The target is 4-hydroxybenzoyl-CoA thioesterase from Sporocytophaga, possibly just one domain of the protein. The site spans helices, strands and loops, with aromatic and aliphatic side chains lying alongside charged ones.

Target sequence: MGIVWHGNYLKFFEDGRDAFGKEFDLDFVELYSSQGYLTPLVTANCDYKRPLRLQEKAIVETTFVPTEAAKIIFDYKIYRDTPQGRELLTTGKTIQVFLKDGELSITNPDCYQQWKEKWLYKKG

Starting binder, a 119-residue nanobody: QVQLQESGGGLVQAGGSLRLSCAASGSDFSSYYMGWYRQAPGKLRELVAAIYTSNGPIYADSVKGRFTISRDNAKNTVYLQMNSLKAEDTAVYYCNAFQLRFPGRSNYWGQGTQVTVSS

Co-folded model of the target and the binder:
Amino acid sequence: MGIVWHGNYLKFFEDGRDAFGKEFDLDFVELYSSQGYLTPLVTANCDYKRPLRLQEKAIVETTFVPTEAAKIIFDYKIYRDTPQGRELLTTGKTIQVFLKDGELSITNPDCYQQWKEKWLYKKG
Amino acid sequence: QVQLQESGGGLVQAGGSLRLSCAASGSDFSSYYMGWYRQAPGKLRELVAAIYTSNGPIYADSVKGRFTISRDNAKNTVYLQMNSLKAEDTAVYYCNAFQLRFPGRSNYWGQGTQVTVSS
């Protein structure tokens, strides 16, 4: 049975974050280069409801979860489309934090704060 | 898909109060940034209030101190308590559910409820 190895789903989440970042102008490379922040993952959870087969195409739905904490939280849903409708295969969550000079930041970087202001309630 | 249904609008005298409700259908209500917008005749739709958590509501300057937004995640409902109403508050009020999500739809709107404040 050609089933996708479960470690590949973390890679799917990364692909989802990259696509999200392109859509909503959240550029982690710019955050590092302009303000010196790294954004490592500290949590990655995955709930495998149904397997994905190797030849199947999947849709990775990536949702930003707002928080006041200095964290970047994403929820994920992975679907496949079938003739009978969209089928949920996997759910997940990742949490990133901000490191600067090797230390955890407890405040939001200015770029991130400006991004949240623009997209969370000035959206128009 | 999310569907939103506003209620609680109506005619009220200046200085009076109204409470708007917006019932949301669908899962994941707690993950949405919920808001009330309004549109008066001849004007663009404007943000009135928005809320994600109880500790972080935002308000337009014109309604601060008079309006309170709140949410009940167990009932999938967001509320707007409107006190000390003025004629300038007359508008159609729209409930909004917003999620930064890709791919997929980021915004859902209700059909609106009319609030009319008589002087």
């Amino acid at each position: 049975m050609g089933i996708v190895w479960h470690g590949n789903y973390l890679k799917f989440f990364e692909d989802g974050r990259d696509a999200f970042g392109k859509e909503f102008d959240l550029d982690f490379v710019e955050l590092y280069s302009s303000q010196g922040y790294l954004t490592p993952l500290v949590t990655a959870n995955c709930d495998y409801k149904r397997p994905l087969r190797l030849q199947e195409k999947a849709i990775v739905e990536t949702t930003f979860v707002p928080t006041e904490a200095a964290k970047i939280i994403f929820d994920y849903k992975i679907y496949r489309d079938t003739p009978q409708g969209r089928e949920l295969l996997t759910t997940g969550k990742t949490i990133q934090v901000f490191l600067k000079d090797g230390e955890l930041s407890i405040t939001n970087p200015d770029c991130y704060q400006q991004w949240k202001e623009k997209w969370l309630y000035k959206k128009g | 898909q999310v569907q939103l249904q506003e209620s609680g609008g109506g005619l009220v005298q200046a200085g009076g109060s109204l409470r708007l409700s917006c019932a949301a259908s669908g899962s994941d209500f707690s993950s949405y940034y919920m808001g009330w917008y309004r549109q008066a005749p001849g004007k663009l739709r404007e943000l009135v209030a928005a809320i994600y958590t109880s500790n972080g509501p935002i308000y337009a300057d014109s309604v601060k101190g008079r309006f309170t937004i709140s949410r009940d995640n167990a009932k999938n409902t967001v509320y707007l308590q409107m006190n000390s109403l003025k004629a300038e508050d007359t508008a159609v009020y729209y409930c909004n559910a917003f999620q930064l999500r890709f791919p997929g739809r980021s915004n859902y709107w209700g059909q609106g409820t009319q609030v009319t404040v008589s002087s």

Residues are numbered sequentially along each chain, not by an antibody scheme. All structures and effects on binding described here are computed predictions, not laboratory measurements. Each trial mutates the best design so far and is compared with it.

The first trial makes Tyr33→Asn in CDR1, with Leu100→Arg and Phe102→Trp in CDR3. Tyr33 rests on target Tyr121, Leu100 sits among target Phe20, Phe24, Phe64, Trp115, Trp119 and Leu120, and Phe102 meets target Ala19, Phe20 and Glu23. The combination is expected to reduce affinity sharply, and the model finds no reliable placement for the binder. Putting a charge into Leu100's oily pocket is a plausible cause, though the other mutations may contribute.

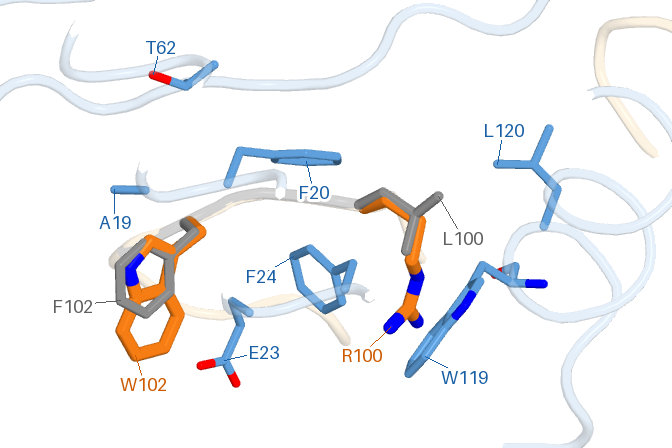
Leu100→Arg and Phe102→Trp near target Phe20, Phe24 and Trp119, with old side chains in gray, new ones in orange and target residues in blue. In every panel, a dashed line is a polar contact in that particular model; the text goes by what most predictions agree on, which may be fewer bonds.

Trial two combines Asn55→Lys in CDR2 with Phe102→Gly and Asn107→Gln in CDR3. Asn55 grazes target Glu68 and Asn107 touches target Lys123, while Phe102 adds to its side-chain packing a backbone hydrogen bond with target Thr62. Predicted affinity drops steeply, and the binder's position becomes uncertain. Glycine has no side chain to pack and may loosen the loop around that hydrogen bond.

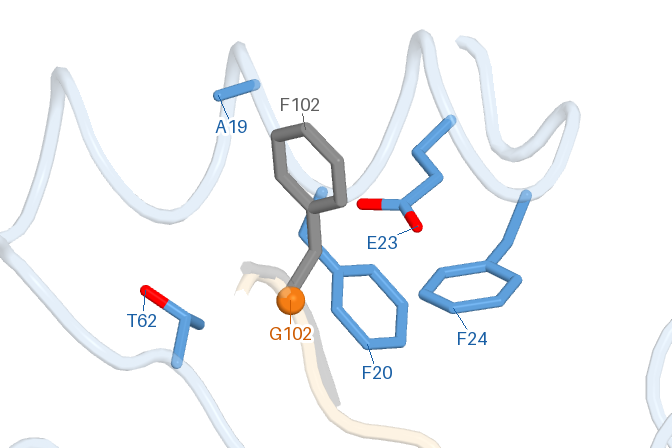
Phe102→Gly beside target Ala19, Phe20, Glu23 and Thr62.

Trial three introduces Tyr33→Asn, Pro103→Ile and Asn107→Arg, whose original residues touch target Tyr121, Glu61 and Lys123, respectively. A large reduction in affinity is expected, with no dependable complex to inspect. Each mutation has a possible cost: losing an aromatic ring, freeing a backbone that proline restrains, or placing a positive charge near a lysine.

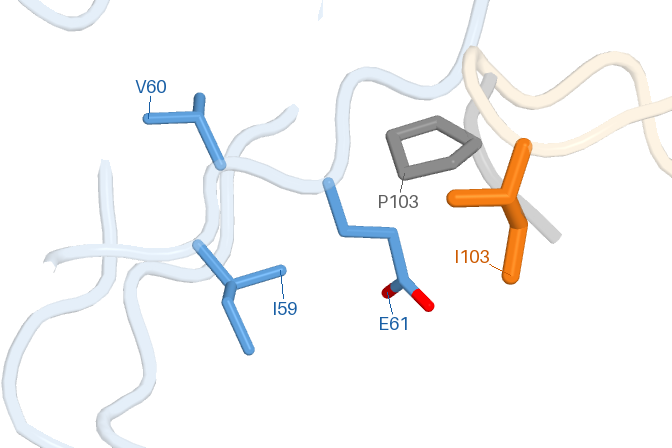
Pro103→Ile next to target Ile59, Val60 and Glu61.

In trial four, the mutations are Tyr52→Arg in CDR2, and Phe98→Ile and Arg101→Tyr in CDR3. Tyr52 leans on target Pro66, and Phe98 on target Leu120 and Lys123. Arg101 lies across target Glu61 and Thr63, forming a salt bridge with the glutamate. This set is expected to reduce affinity greatly. No trustworthy pose emerges, so the contacts cannot say which mutation is responsible.

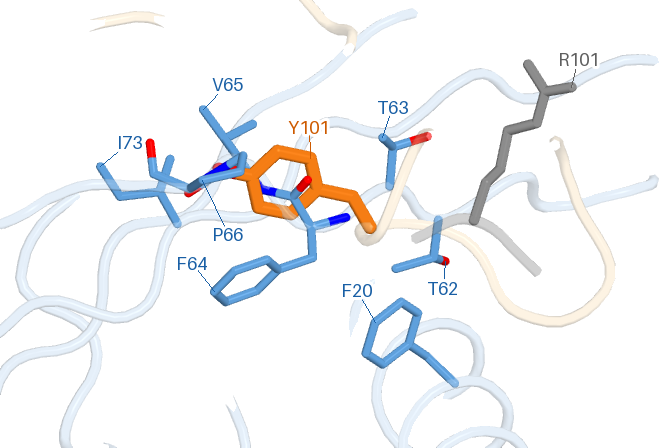
Arg101→Tyr near target Thr62, Thr63 and Phe64, with the variant overlaid on the earlier design's pose.

Trial five pairs Arg101→His with Pro103→Tyr, changing both CDR3 residues that contact target Glu61. The pair is expected to reduce affinity substantially, and the binder again lacks a settled position. Histidine is shorter than arginine and mostly neutral, while tyrosine trades proline's rigidity for bulk, so both charge pairing and loop shape may suffer.

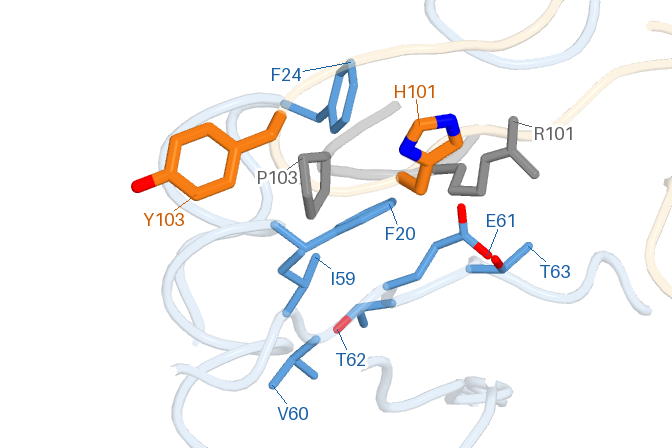
Arg101→His and Pro103→Tyr by target Val60, Glu61 and Thr63.

Trial six alters CDR2 with Tyr52→Phe, Thr53→Ser and Ser54→Asp. Of the original three, only Tyr52 keeps a steady contact, with target Pro66. These mutations are expected to enhance affinity, and all are carried forward. Phe52 now reaches target Val65 as well as Pro66, while Ser53 and Asp54 make no lasting contact in this model. A ring without a hydroxyl may suit this nonpolar stretch, although its neighbors could also help by shaping the loop.

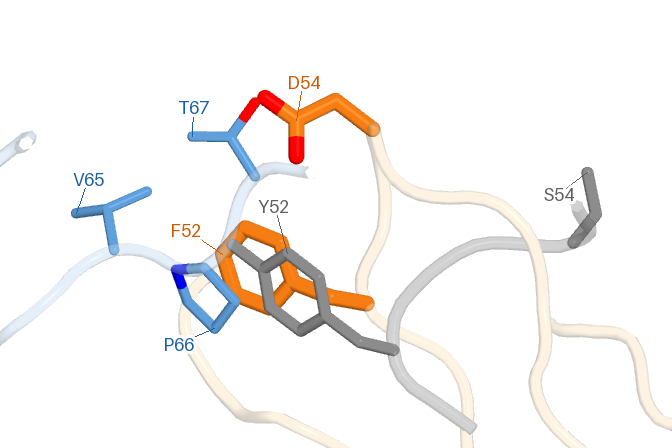
Tyr52→Phe and Ser54→Asp beside target Val65, Pro66 and Thr67.

Trial seven makes Phe52→Leu, Asn55→Thr and Arg101→Phe. Phe52 covers target Val65 and Pro66, Asn55 touches target Thr67 and hydrogen-bonds to the Pro66 backbone, and Arg101 pairs with target Glu61. Affinity is predicted to fall a long way. Leu52 shifts to Pro66 and Thr67, Thr55 loses the hydrogen bond, and Phe101 stays against the strand without a salt bridge. Binder Leu100 also slips away from target Phe64 and Leu120, suggesting that the disturbance spreads into the pocket.

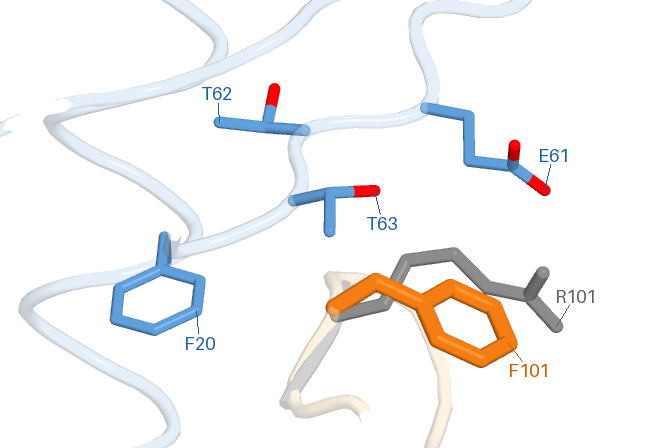
Arg101→Phe alongside target Glu61, Thr62 and Thr63.

The eighth trial tries Phe52→Val and Arg101→Gln, again replacing the ring on target Val65 and Pro66 and the partner of target Glu61. The result is expected to reduce affinity. Val52 touches target Pro66 and Tyr121, while Gln101 stays on the strand and exchanges the salt bridge for a hydrogen bond to target Thr63. The smaller side chain at 52, the lost charge, or both could account for the decline.

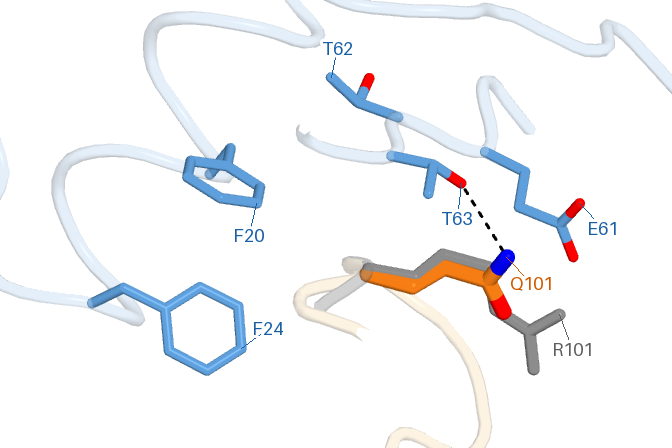
Arg101→Gln near target Glu61, Thr62 and Thr63.

Trial nine changes CDR3 with Phe98→Thr, Phe102→Val and Asn107→Asp. In the best design so far, Phe98 rests against target Lys123, Asn107 only brushes it, and Phe102 meets target Ala19, Phe20 and Glu23. The trio is expected to enhance affinity and is kept. Val102 retains those contacts and the backbone bond to target Thr62, and adds target Phe24. Asp107 forms a salt bridge with target Lys122, while Thr98 makes only glancing contacts and binder Tyr37 and Asn96 lose hydrogen bonds to Lys123. Valine's compact, strand-favoring shape and an acid facing the lysines are both plausible contributors.

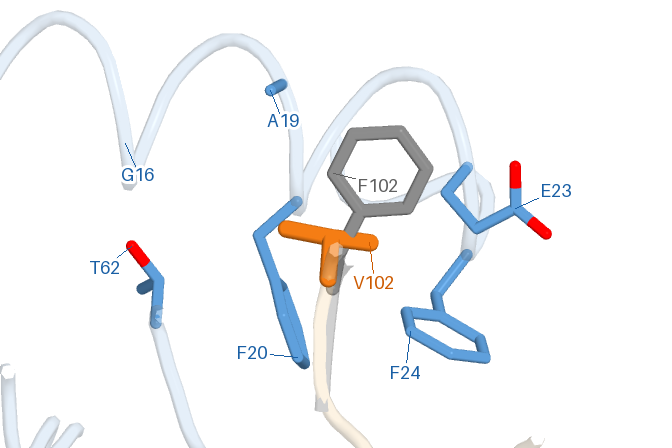
Phe102→Val among target Ala19, Phe20, Glu23 and Phe24.

Trial ten makes Ser31→Thr and Tyr33→Phe in CDR1. Ser31 has no consistent partner, and Tyr33 now lies against target Pro66, Leu120 and Tyr121. This pair is expected to enhance affinity greatly, and both mutations are adopted. Thr31 reaches target Thr63, and Phe33 keeps the tyrosine's partners. Elsewhere, binder Asp28 regains a salt bridge with target Lys77 and Phe52 extends to target Thr67 and Glu68, though Asp107 loses its bridge to Lys122. Adding a methyl group and removing a hydroxyl may let the binder seat more snugly.

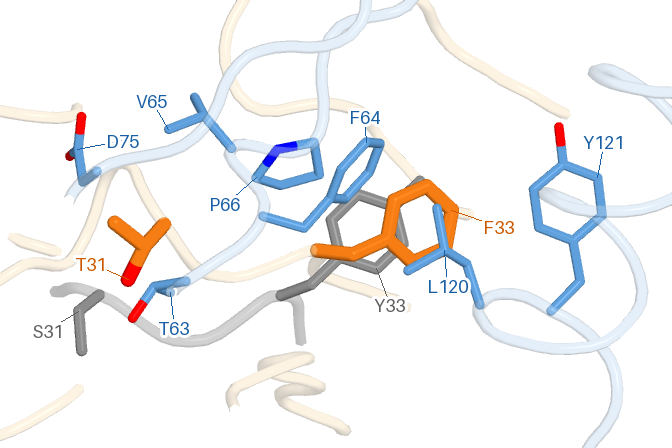
Ser31→Thr and Tyr33→Phe near target Thr63, Pro66, Leu120 and Tyr121.

Trial eleven brings Tyr32→Arg in CDR1, with Gln99→Arg and Leu100→Ile in CDR3. Tyr32 skims target Pro66, Gln99 touches target Thr63, and Leu100 fills the aromatic pocket. A steep reduction in affinity is expected. Neither arginine finds a steady partner, and Ile100 stays in the pocket but no longer reaches target Trp115. The binder's Asp28 salt bridge and Thr31 contact also vanish. Isoleucine branches closer to the backbone and may fit less deeply, while the added charges could displace CDR1.

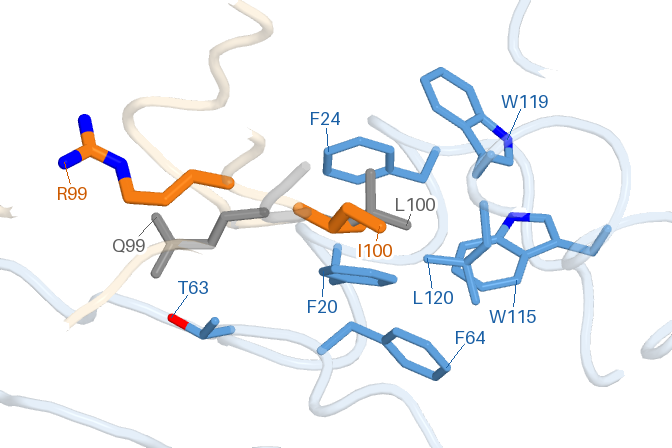
Leu100→Ile and Gln99→Arg near target Phe20, Thr63, Phe64 and Trp115.

Trial twelve combines Phe33→Tyr with Leu100→Asp. Phe33 sits on target Pro66, Leu120 and Tyr121, and Leu100 both occupies the pocket and makes a backbone hydrogen bond with target Phe64. The mutations are expected to reduce affinity severely, leaving no credible pose. Earlier designs dock with Tyr33, so the likelier cause is the cost of burying a carboxylate among nonpolar side chains.

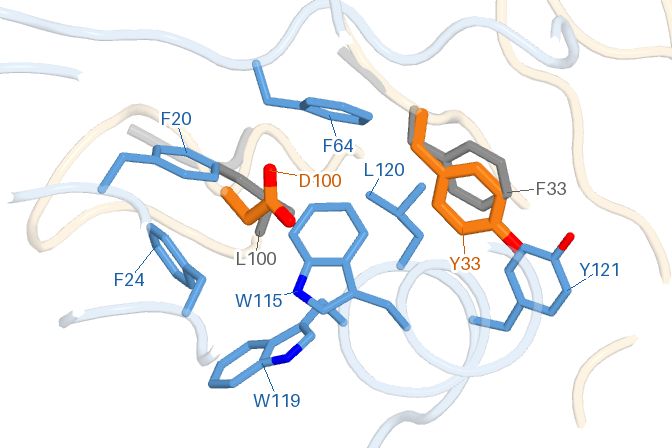
Leu100→Asp and Phe33→Tyr by target Phe20, Trp115, Leu120 and Tyr121, with the variant superimposed on the earlier design's pose.

Trial thirteen makes Phe52→Trp in CDR2, with Asn96→Val and Asp107→Ser in CDR3. Phe52 now spans target Pro66, Thr67, Glu68, Lys116 and Leu120. Asn96 hydrogen-bonds to target Lys123, and Asp107 forms a salt bridge with it. Modelled affinity falls sharply. Trp52 gains target Phe64 but gives up Thr67 and Glu68, while neither Val96 nor Ser107 holds on to the target. Abandoning the lysine probably hurts, and the larger ring may too.

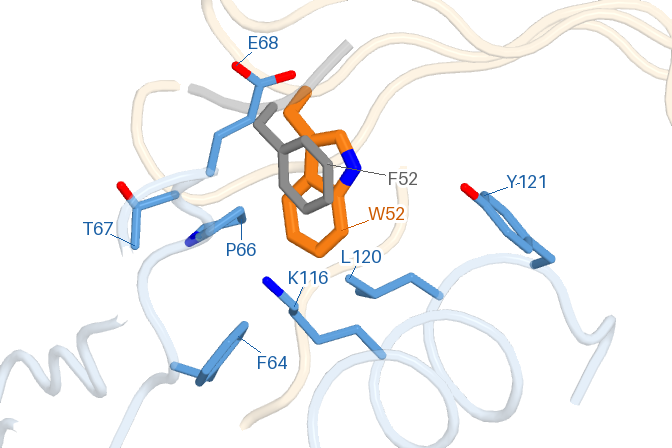
Phe52→Trp among target Phe64, Pro66, Lys116 and Leu120.

Trial fourteen pairs Phe33→Tyr with Asp54→Ser, restoring two starting residues. Phe33 touches target Pro66, Leu120 and Tyr121, and Asp54 by now hydrogen-bonds to target Thr67 and the Glu68 backbone. The reversal is expected to reduce affinity by a wide margin. Tyr33 keeps the same partners, but Ser54 has no steady contact. Binder Thr31 loses Thr63, and Phe52 loses Thr67 and Glu68. This largely undoes the contacts gained in trial ten, suggesting that the hydroxyl at 33 affects seating, though the missing aspartate may matter as much.

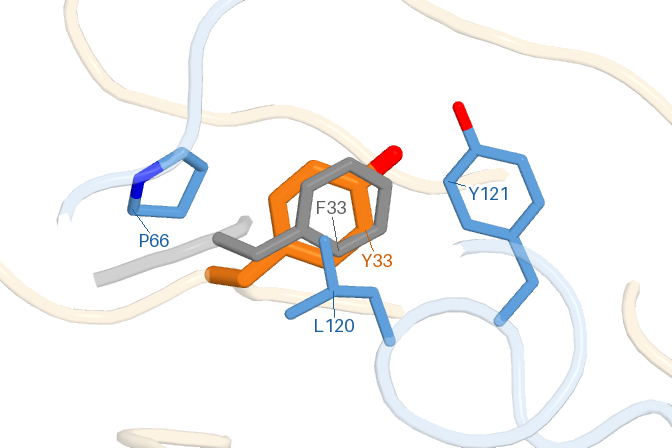
Phe33→Tyr against target Pro66, Leu120 and Tyr121.

Trial fifteen introduces Ser30→Ala in CDR1, with Arg101→Gln and Pro103→His in CDR3. Ser30 lightly touches target Val65 and Pro66, Arg101 pairs with target Glu61, and Pro103 rests against that same glutamate. Affinity is expected to stay about the same, and the mutations are not kept. Ala30 makes the same light contacts, Gln101 hydrogen-bonds to target Thr63, and the backbones of His103 and Gly104 bond to target Glu23. These bonds may offset the lost salt bridge and binder Val102's lost contacts with Glu23 and Phe24. Arginine at 101 therefore seems replaceable in some settings.

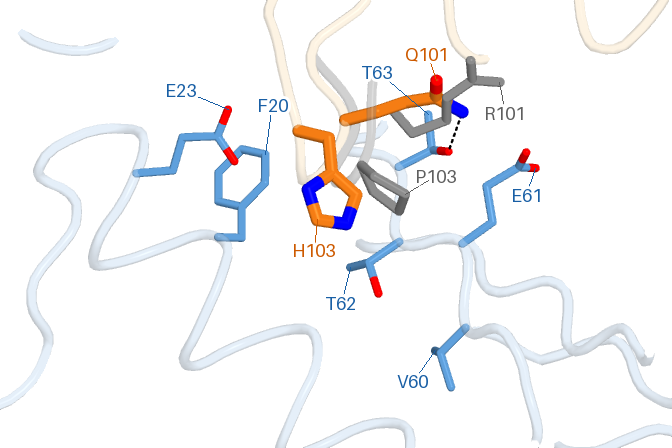
Arg101→Gln and Pro103→His near target Glu23, Glu61 and Thr63.

The best design overall comes from trial ten. It carries Ser31→Thr, Tyr33→Phe, Tyr52→Phe, Thr53→Ser, Ser54→Asp, Phe98→Thr, Phe102→Val and Asn107→Asp. Its interface is confidently modelled, and it is expected to bind far more strongly than the starting nanobody.

Final sequence: QVQLQESGGGLVQAGGSLRLSCAASGSDFSTYFMGWYRQAPGKLRELVAAIFSDNGPIYADSVKGRFTISRDNAKNTVYLQMNSLKAEDTAVYYCNATQLRVPGRSDYWGQGTQVTVSS

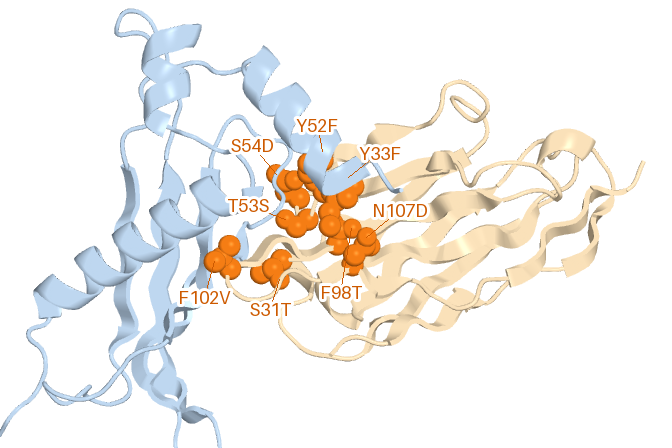
The whole final complex, with the target in pale blue, the binder in pale orange and side chains that differ from the start as orange spheres.

The predictions favor a binder whose CDR3 lies along the target's strand, with backbone hydrogen bonds from position 100 to Phe64 and from 102 to Thr62. Leucine at 100 fills the aromatic pocket, and compact valine suits 102. Phenylalanines at binder positions 33 and 52 cover the nonpolar surface around target Pro66 and Leu120, with Thr31 resting on target Thr63.

Around this core, the favored side chains are polar. Binder Asp28 pairs with target Lys77, Ser53 and Asp54 hydrogen-bond to the target's Pro66–Glu68 loop, and Asn96, Thr98 and Asp107 hold target Lys123. Position 101 takes arginine facing target Glu61, or glutamine with suitable accompanying changes.

The predictions argue against a charge or isoleucine at 100, glycine or tryptophan at 102, aromatic residues at 101, larger or smaller replacements for Phe52, and removing the polar partners of the target's loop and Lys123. Since every trial changes several residues together, these preferences are inferences from combinations.